The starting design was a 70-residue helical minibinder directed at a Bacteroidota protein annotated as exonuclease RNase T and DNA polymerase III.

Target sequence: MNFIIFDLEATCWEGRPPSKVQEVIEIGAVLMNGYGEVEAEFSRMVRPILNPRLSAYCQELTNIKQTEVDRASIFPVVVESFQDWGLMLDEDYILCSWGGMDKKLLLQDCQLHDIEDEWVDAHINIKHQYMELKRMRRPKGLRASVEAEGFDFTGPQHRALADAQNLAKIFLKYLDMWQF

Starting design: MEALLAYLFSVAENVDSPDDKYEAFKNGILLMKALGDDDGADDIINLFAHYADDDRELDDYYYALRKYER

Co-folded model of the target and the binder:
Amino acid sequence: MNFIIFDLEATCWEGRPPSKVQEVIEIGAVLMNGYGEVEAEFSRMVRPILNPRLSAYCQELTNIKQTEVDRASIFPVVVESFQDWGLMLDEDYILCSWGGMDKKLLLQDCQLHDIEDEWVDAHINIKHQYMELKRMRRPKGLRASVEAEGFDFTGPQHRALADAQNLAKIFLKYLDMWQF
Amino acid sequence: MEALLAYLFSVAENVDSPDDKYEAFKNGILLMKALGDDDGADDIINLFAHYADDDRELDDYYYALRKYER
Repeated sequence: MNFIIFDLEATCWEGRPPSKVQEVIEIGAVLMNGYGEVEAEFSRMVRPILNPRLSAYCQELTNIKQTEVDRASIFPVVVESFQDWGLMLDEDYILCSWGGMDKKLLLQDCQLHDIEDEWVDAHINIKHQYMELKRMRRPKGLRASVEAEGFDFTGPQHRALADAQNLAKIFLKYLDMWQF
Repeated sequence: MEALLAYLFSVAENVDSPDDKYEAFKNGILLMKALGDDDGADDIINLFAHYADDDRELDDYYYALRKYER
């Protein structure tokens, strides 16, 4: 069983835009084997098609520049790369993210681009299981949880590979306790 | 802080309007930041994220609240 520990960034706006649909603009991931060894890392930008101009808010929040998304491939091309990188056709795997929104974003963009989404079904919400494991009454953010476990939070927050790498620290610490 | 979180928990469970949920949570975050309670603000943000995991209408609102993440 391979673990694909991932994070996404998406188009976003300050306040709720009534007519806007979020699109994935960055995929970051760590490939971890069943022994907890990190075997590979993935970091790709994705060019949005419905709202190709990033809001100033989105650029400030994510530190992703318009030029980075303008030169990126569209979602189906990047997903093909992601699936090949993750050995998703060759090995048993599970996608792991901090929260359930990343799964919803993947499914939404698969639907937008009319591509198969069955590969997304194998997923666990690490945040939910972490709360149960730690018997928490209230959820905490990824940074606070990483620091509470005795790790340094490394890299820029709100960038997908850095967040995936920090999530991997918690994931590895409790590797024997996640439920699949 | 506990009274505010209990109120916001009630809002998340009982208020139907996503806009009204967002405004209540945003105002709670701003209050905590005005009081210098950054941990309290973060607790409110993460409570909203917890409900957004199960509610597609809240996803955009959570992304709007992310500027307050620590």

Every structure and effect described here was computed by a prediction model, not measured.

The binder's fourth helix supplied much of the interface, lying against target M101 and Y57 and forming salt bridges with target E9, E14 and K104. Its third helix reached target K127 and the loop around P139. The first helix met target R138 on that same loop, while the second touched target G15.

## Candidate 1: N46Q

The N46Q variant was predicted to bind more tightly than the starting design. In the third helix, N46 had rested against target P139 and K140 and hydrogen-bonded to the backbone of G141. Glutamine, one carbon longer, gave up that bond and lay against target K140 and G141. Farther away, binder R66 gained a backbone hydrogen bond to target Y57, and binder R70 a salt bridge with target E147, so the benefit may have come from how the whole binder settled. Q46 was carried forward.

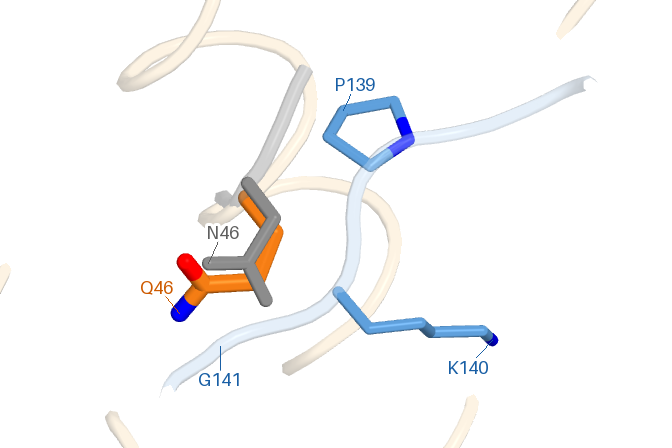
N46Q beside target P139, K140 and G141, with the old side chain gray, the new one orange and target residues blue. Each close-up shows one of several predicted models, with close polar atoms joined by dashes; only those that persist from model to model count as bonds in the text.

## Candidate 2: Q46D

With Q46D, predicted affinity fell sharply. Aspartate touched target K140 and restored the hydrogen bond to G141, but the new links to target Y57 and E147 disappeared. An acid beside a lysine looks attractive, yet glutamine's reach may have mattered more than charge. Q46 stayed.

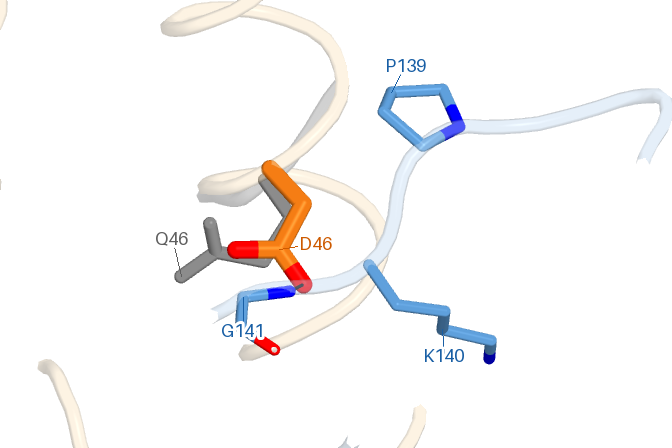
Q46D with target P139, K140 and G141.

## Candidate 3: Y22N

The replacement Y22N left the design far behind the running best in the predictions. Y22, in the second helix, had leaned on target G15, where the absence of a side chain lets a flat ring approach the backbone. Asparagine may be too small and polar to substitute, although the variant could not be placed reliably enough to tell. Y22 was kept.

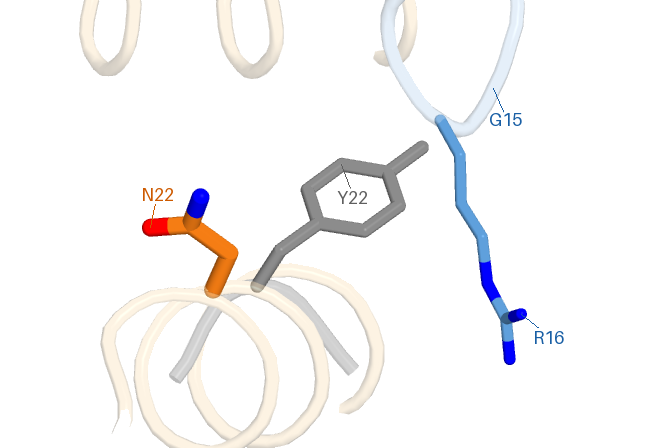
Y22N laid onto the earlier design's pose, near target G15 and R16.

## Candidate 4: D59I

Relative to the running best, D59I made the modelled interaction much weaker. In the fourth helix, D59 had touched target M101 and paired with target K104. Isoleucine cannot form that salt bridge, and perhaps nothing in this particular design compensated. Its own contacts were uncertain, and the replacement was set aside.

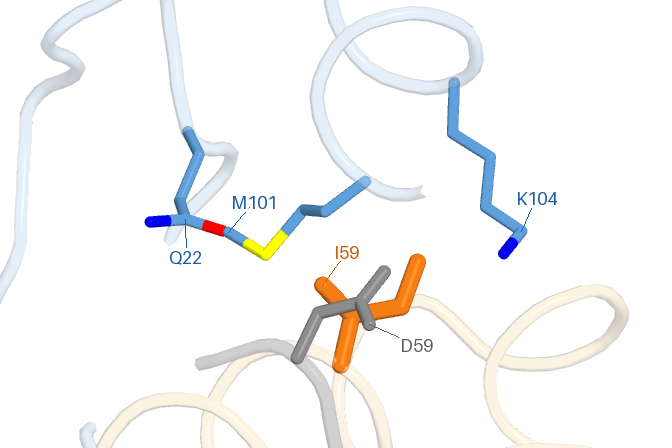
D59I with target Q22, M101 and K104.

## Candidate 5: D60P

When D60P was introduced, predicted binding improved. D60, in the fourth helix, had touched target P17 and Q22, whereas proline touched only P17. Binder Q46 picked up target P139, and binder R70 exchanged its salt bridge for a backbone hydrogen bond to target Q157. Proline often disrupts helices, but here its nonpolar ring may have suited the target proline opposite. This became the running best.

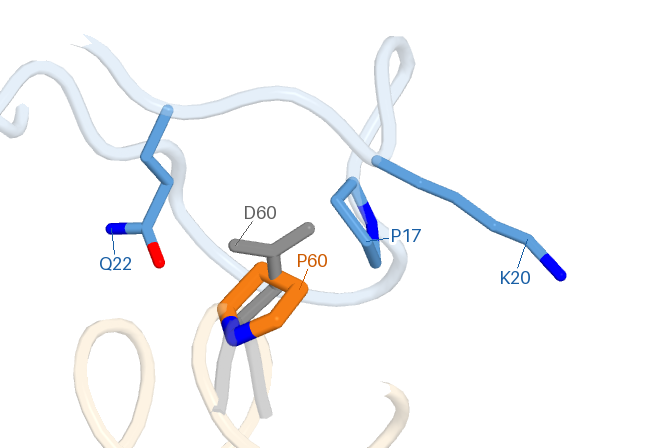
D60P with target P17, K20 and Q22.

## Candidate 6: E2V/Y22H

The E2V/Y22H variant was predicted to bind far less tightly than the running best. Valine removed the first-helix charge that had paired with target R138, while histidine shrank the ring that had covered target G15. No dependable arrangement emerged, and either replacement could have been responsible. Neither was kept.

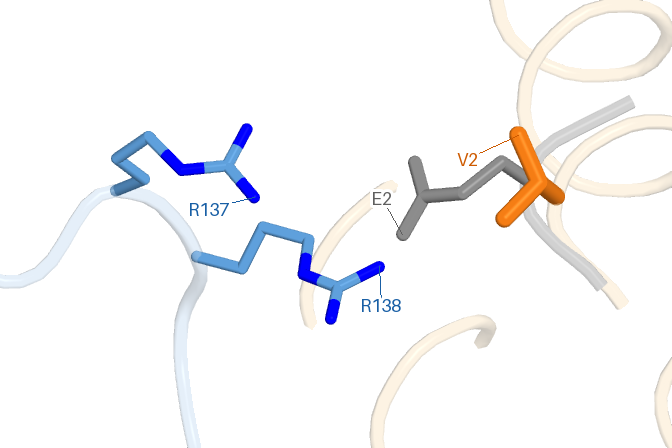
E2V laid onto the earlier design's pose, near target R137 and R138.

## Candidate 7: H50M/Y62E

With H50M/Y62E, computed affinity dropped steeply. Binder H50 in the third helix had rested on target P139, and binder Y62 in the fourth on target M101. Swapping both rings for a flexible chain and an acid plausibly spoiled this nonpolar packing, but the variant's position was too uncertain to confirm it. Both rings stayed.

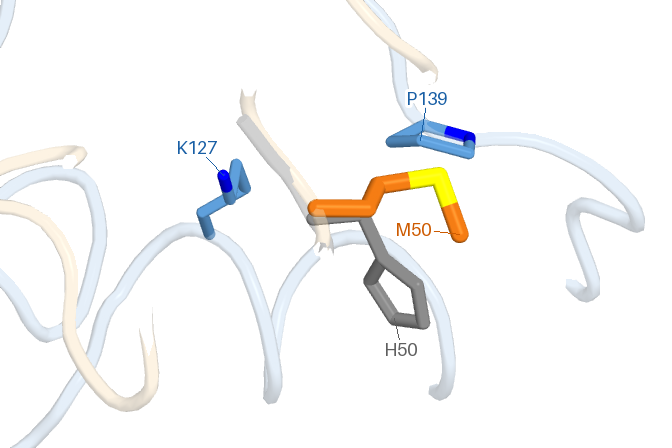
H50M laid onto the earlier design's pose, near target K127 and P139.

## Candidate 8: D59A/Y62T

The pair D59A/Y62T underperformed the running best in the predictions. Alanine still touched target M101 but lost the salt bridge to K104, and the short threonine only grazed M101. Binder R66 also lost its hydrogen bond to target H158. Thinner coverage around the methionine was a possible cause, though the two effects could not be separated. The pair was dropped.

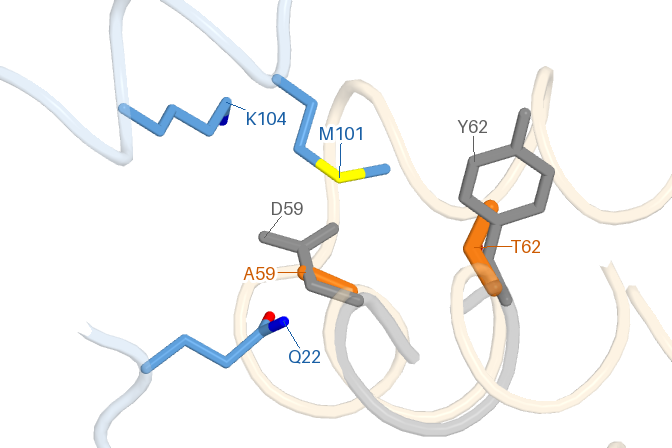
D59A/Y62T with target Q22, M101 and K104.

## Candidate 9: E69D

Compared with the running best, E69D made the predicted interaction far weaker. E69, in the binder's tail, had lain against target H158. The shorter aspartate kept that contact and hydrogen-bonded to target Q157, while binder R70 lost its own bond to Q157. So small an exchange did not readily explain so large a loss. E69 remained.

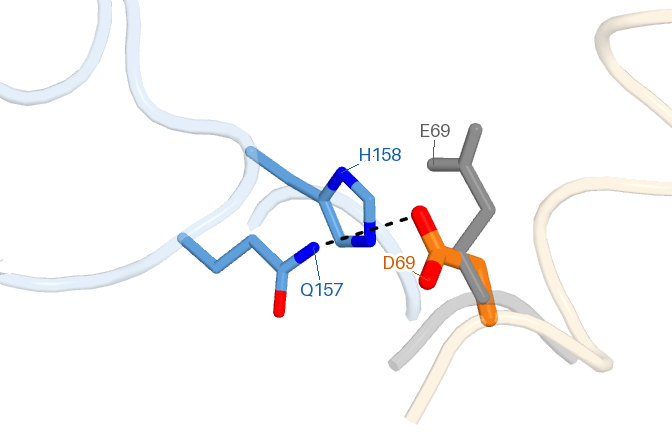
E69D with target Q157 and H158.

## Candidate 10: F9E

Introducing F9E improved modelled binding. In the binder's first helix, F9 had made no consistent contact with the target, but glutamate formed a salt bridge with target R138. Binder E2 also gained one with target R137, and binder R70 regained target E147. The extra acid probably suited this arginine-rich loop, and it joined the running best.

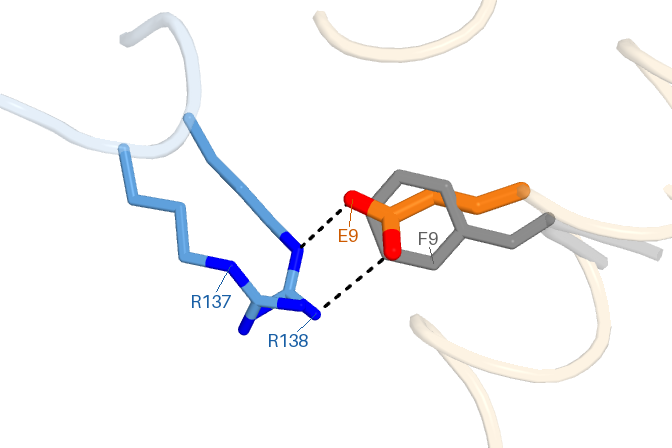
F9E with target R137 and R138.

## Candidate 11: R56I/Y63F

The R56I/Y63F variant was predicted to bind about as tightly as the running best. In the fourth helix, R56 had hydrogen-bonded to target Q108, whereas isoleucine only brushed K104 and Q108. Binder F63 kept the tyrosine's contacts, including target C12 and M101, and added target A10 and L105. The extra packing may have offset the lost bond. Neither replacement was adopted here.

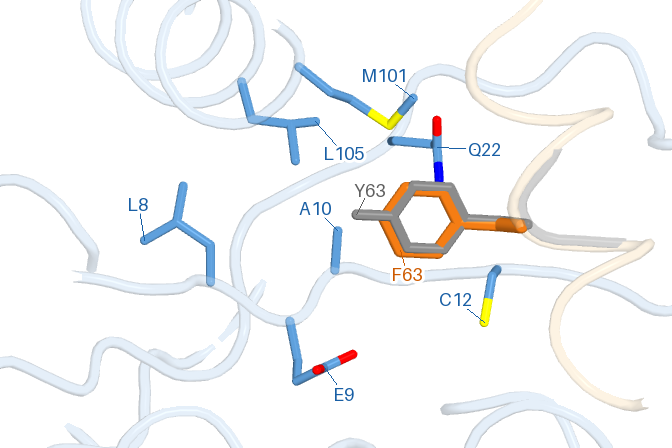
Y63F among target A10, C12, Q22, M101 and L105.

## Candidate 12: D59P/Y61F

With D59P/Y61F, expected affinity held roughly steady. Proline kept contact with target M101 without the K104 salt bridge, and phenylalanine, also in the fourth helix, sat on target P17 as tyrosine had. Binder Y22 gained a hydrogen bond to the backbone of target G15. The salt bridge thus appeared dispensable in this setting. The running best was unchanged.

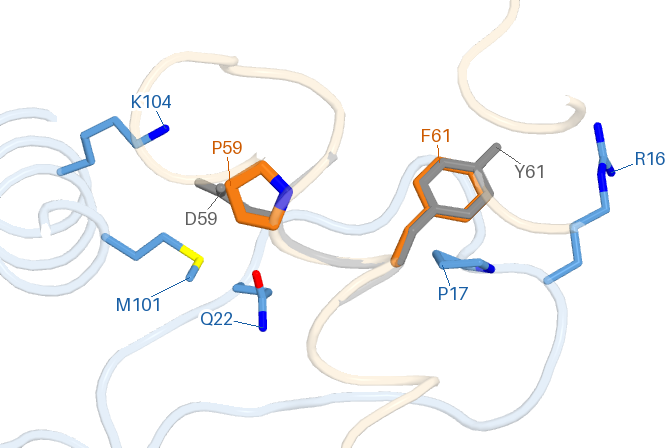
D59P/Y61F with target P17, Q22, M101 and K104.

## Candidate 13: E2D

The replacement E2D roughly matched the running best in the predictions. The first-helix glutamate had bridged to target R137 and R138, while the shorter aspartate reached only R138. Keeping an acid near that arginine seemed sufficient. E2 was retained.

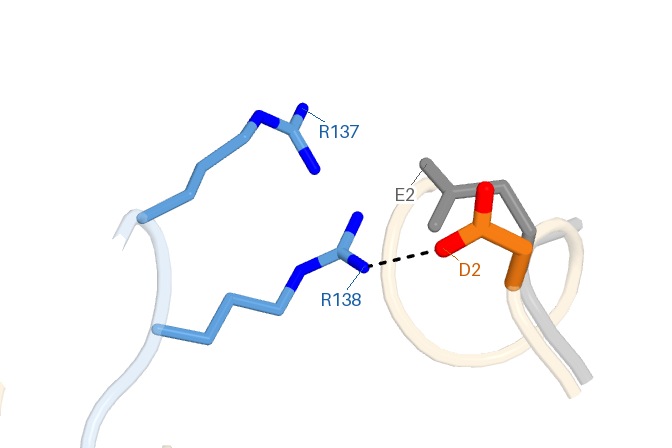
E2D with target R137 and R138.

## Candidate 14: Y62R

Against the running best, Y62R made the computed interaction weaker. Arginine still lay on target M101, but an aromatic face is probably a better partner for methionine than a flexible, charged chain. Elsewhere, binder E23 gained a salt bridge with target R16, and binder R70 lost its pairing with target E147. Y62 stayed.

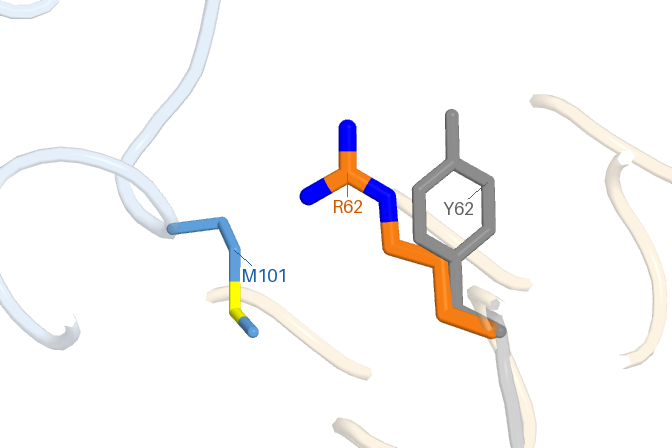
Y62R with target M101.

## Candidate 15: R56I/D59I

When R56I/D59I was introduced, predicted binding improved. The hydrogen bond to target Q108 and salt bridge to target K104 gave way to packing: binder I56 against target K104 and Q108, and binder I59 against target M101, K104 and L105. About a helical turn apart, the isoleucines may have formed a shared nonpolar patch over the methionine, the leucine and the lysine's hydrocarbon stem.

D59I alone had fared much worse, but that design also lacked P60 and E9 on the binder, so R56I cannot take sole credit for the reversal. Both replacements were kept.

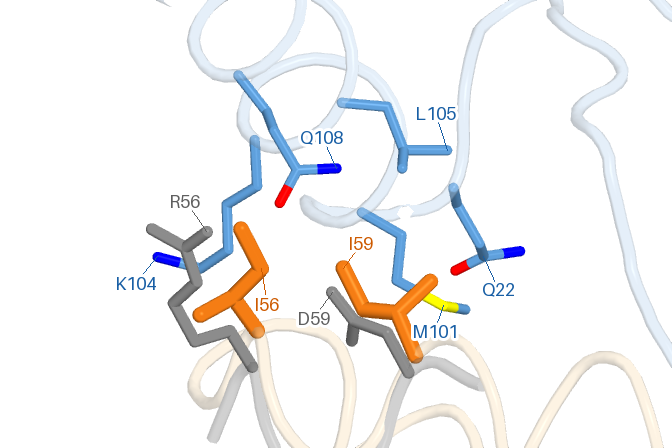
R56I/D59I with target M101, K104, L105 and Q108.

## What the predictions favor

The best design overall was candidate 15, carrying F9E/N46Q/R56I/D59I/D60P. Its predicted binding was far better than the starting design's, and its interface was modelled with confidence.

Final design: MEALLAYLESVAENVDSPDDKYEAFKNGILLMKALGDDDGADDIIQLFAHYADDDIELIPYYYALRKYER

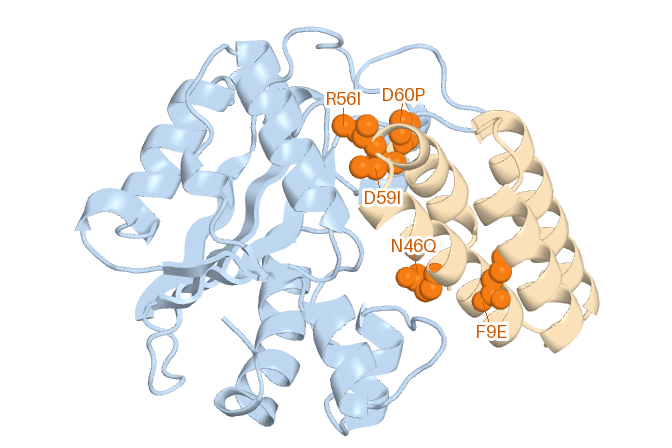
The final complex, with the target pale blue, the binder pale orange and side chains that differ from the start as orange spheres.

The predictions favor a fourth helix with a largely nonpolar face: isoleucines together at 56 and 59 near target K104, proline at 60 against target P17, and tyrosine at 62 on target M101. Binder positions 61 and 63 appear to accept either tyrosine or phenylalanine, though each was varied only in a pair.

Around that face, they favor acids at binder positions 2 and 9 opposite target R138, glutamine at 46 beside target K140, tyrosine at 22 over target G15, and glutamate at 69 by target H158. Binder D43, D53, R66 and K67 also form salt bridges, but were never varied.

They disfavor shortening binder residues 46 or 69, or giving up the tyrosines at 22 and 62. Isoleucine at 59 calls for care, since its predicted value depended on the rest of the binder.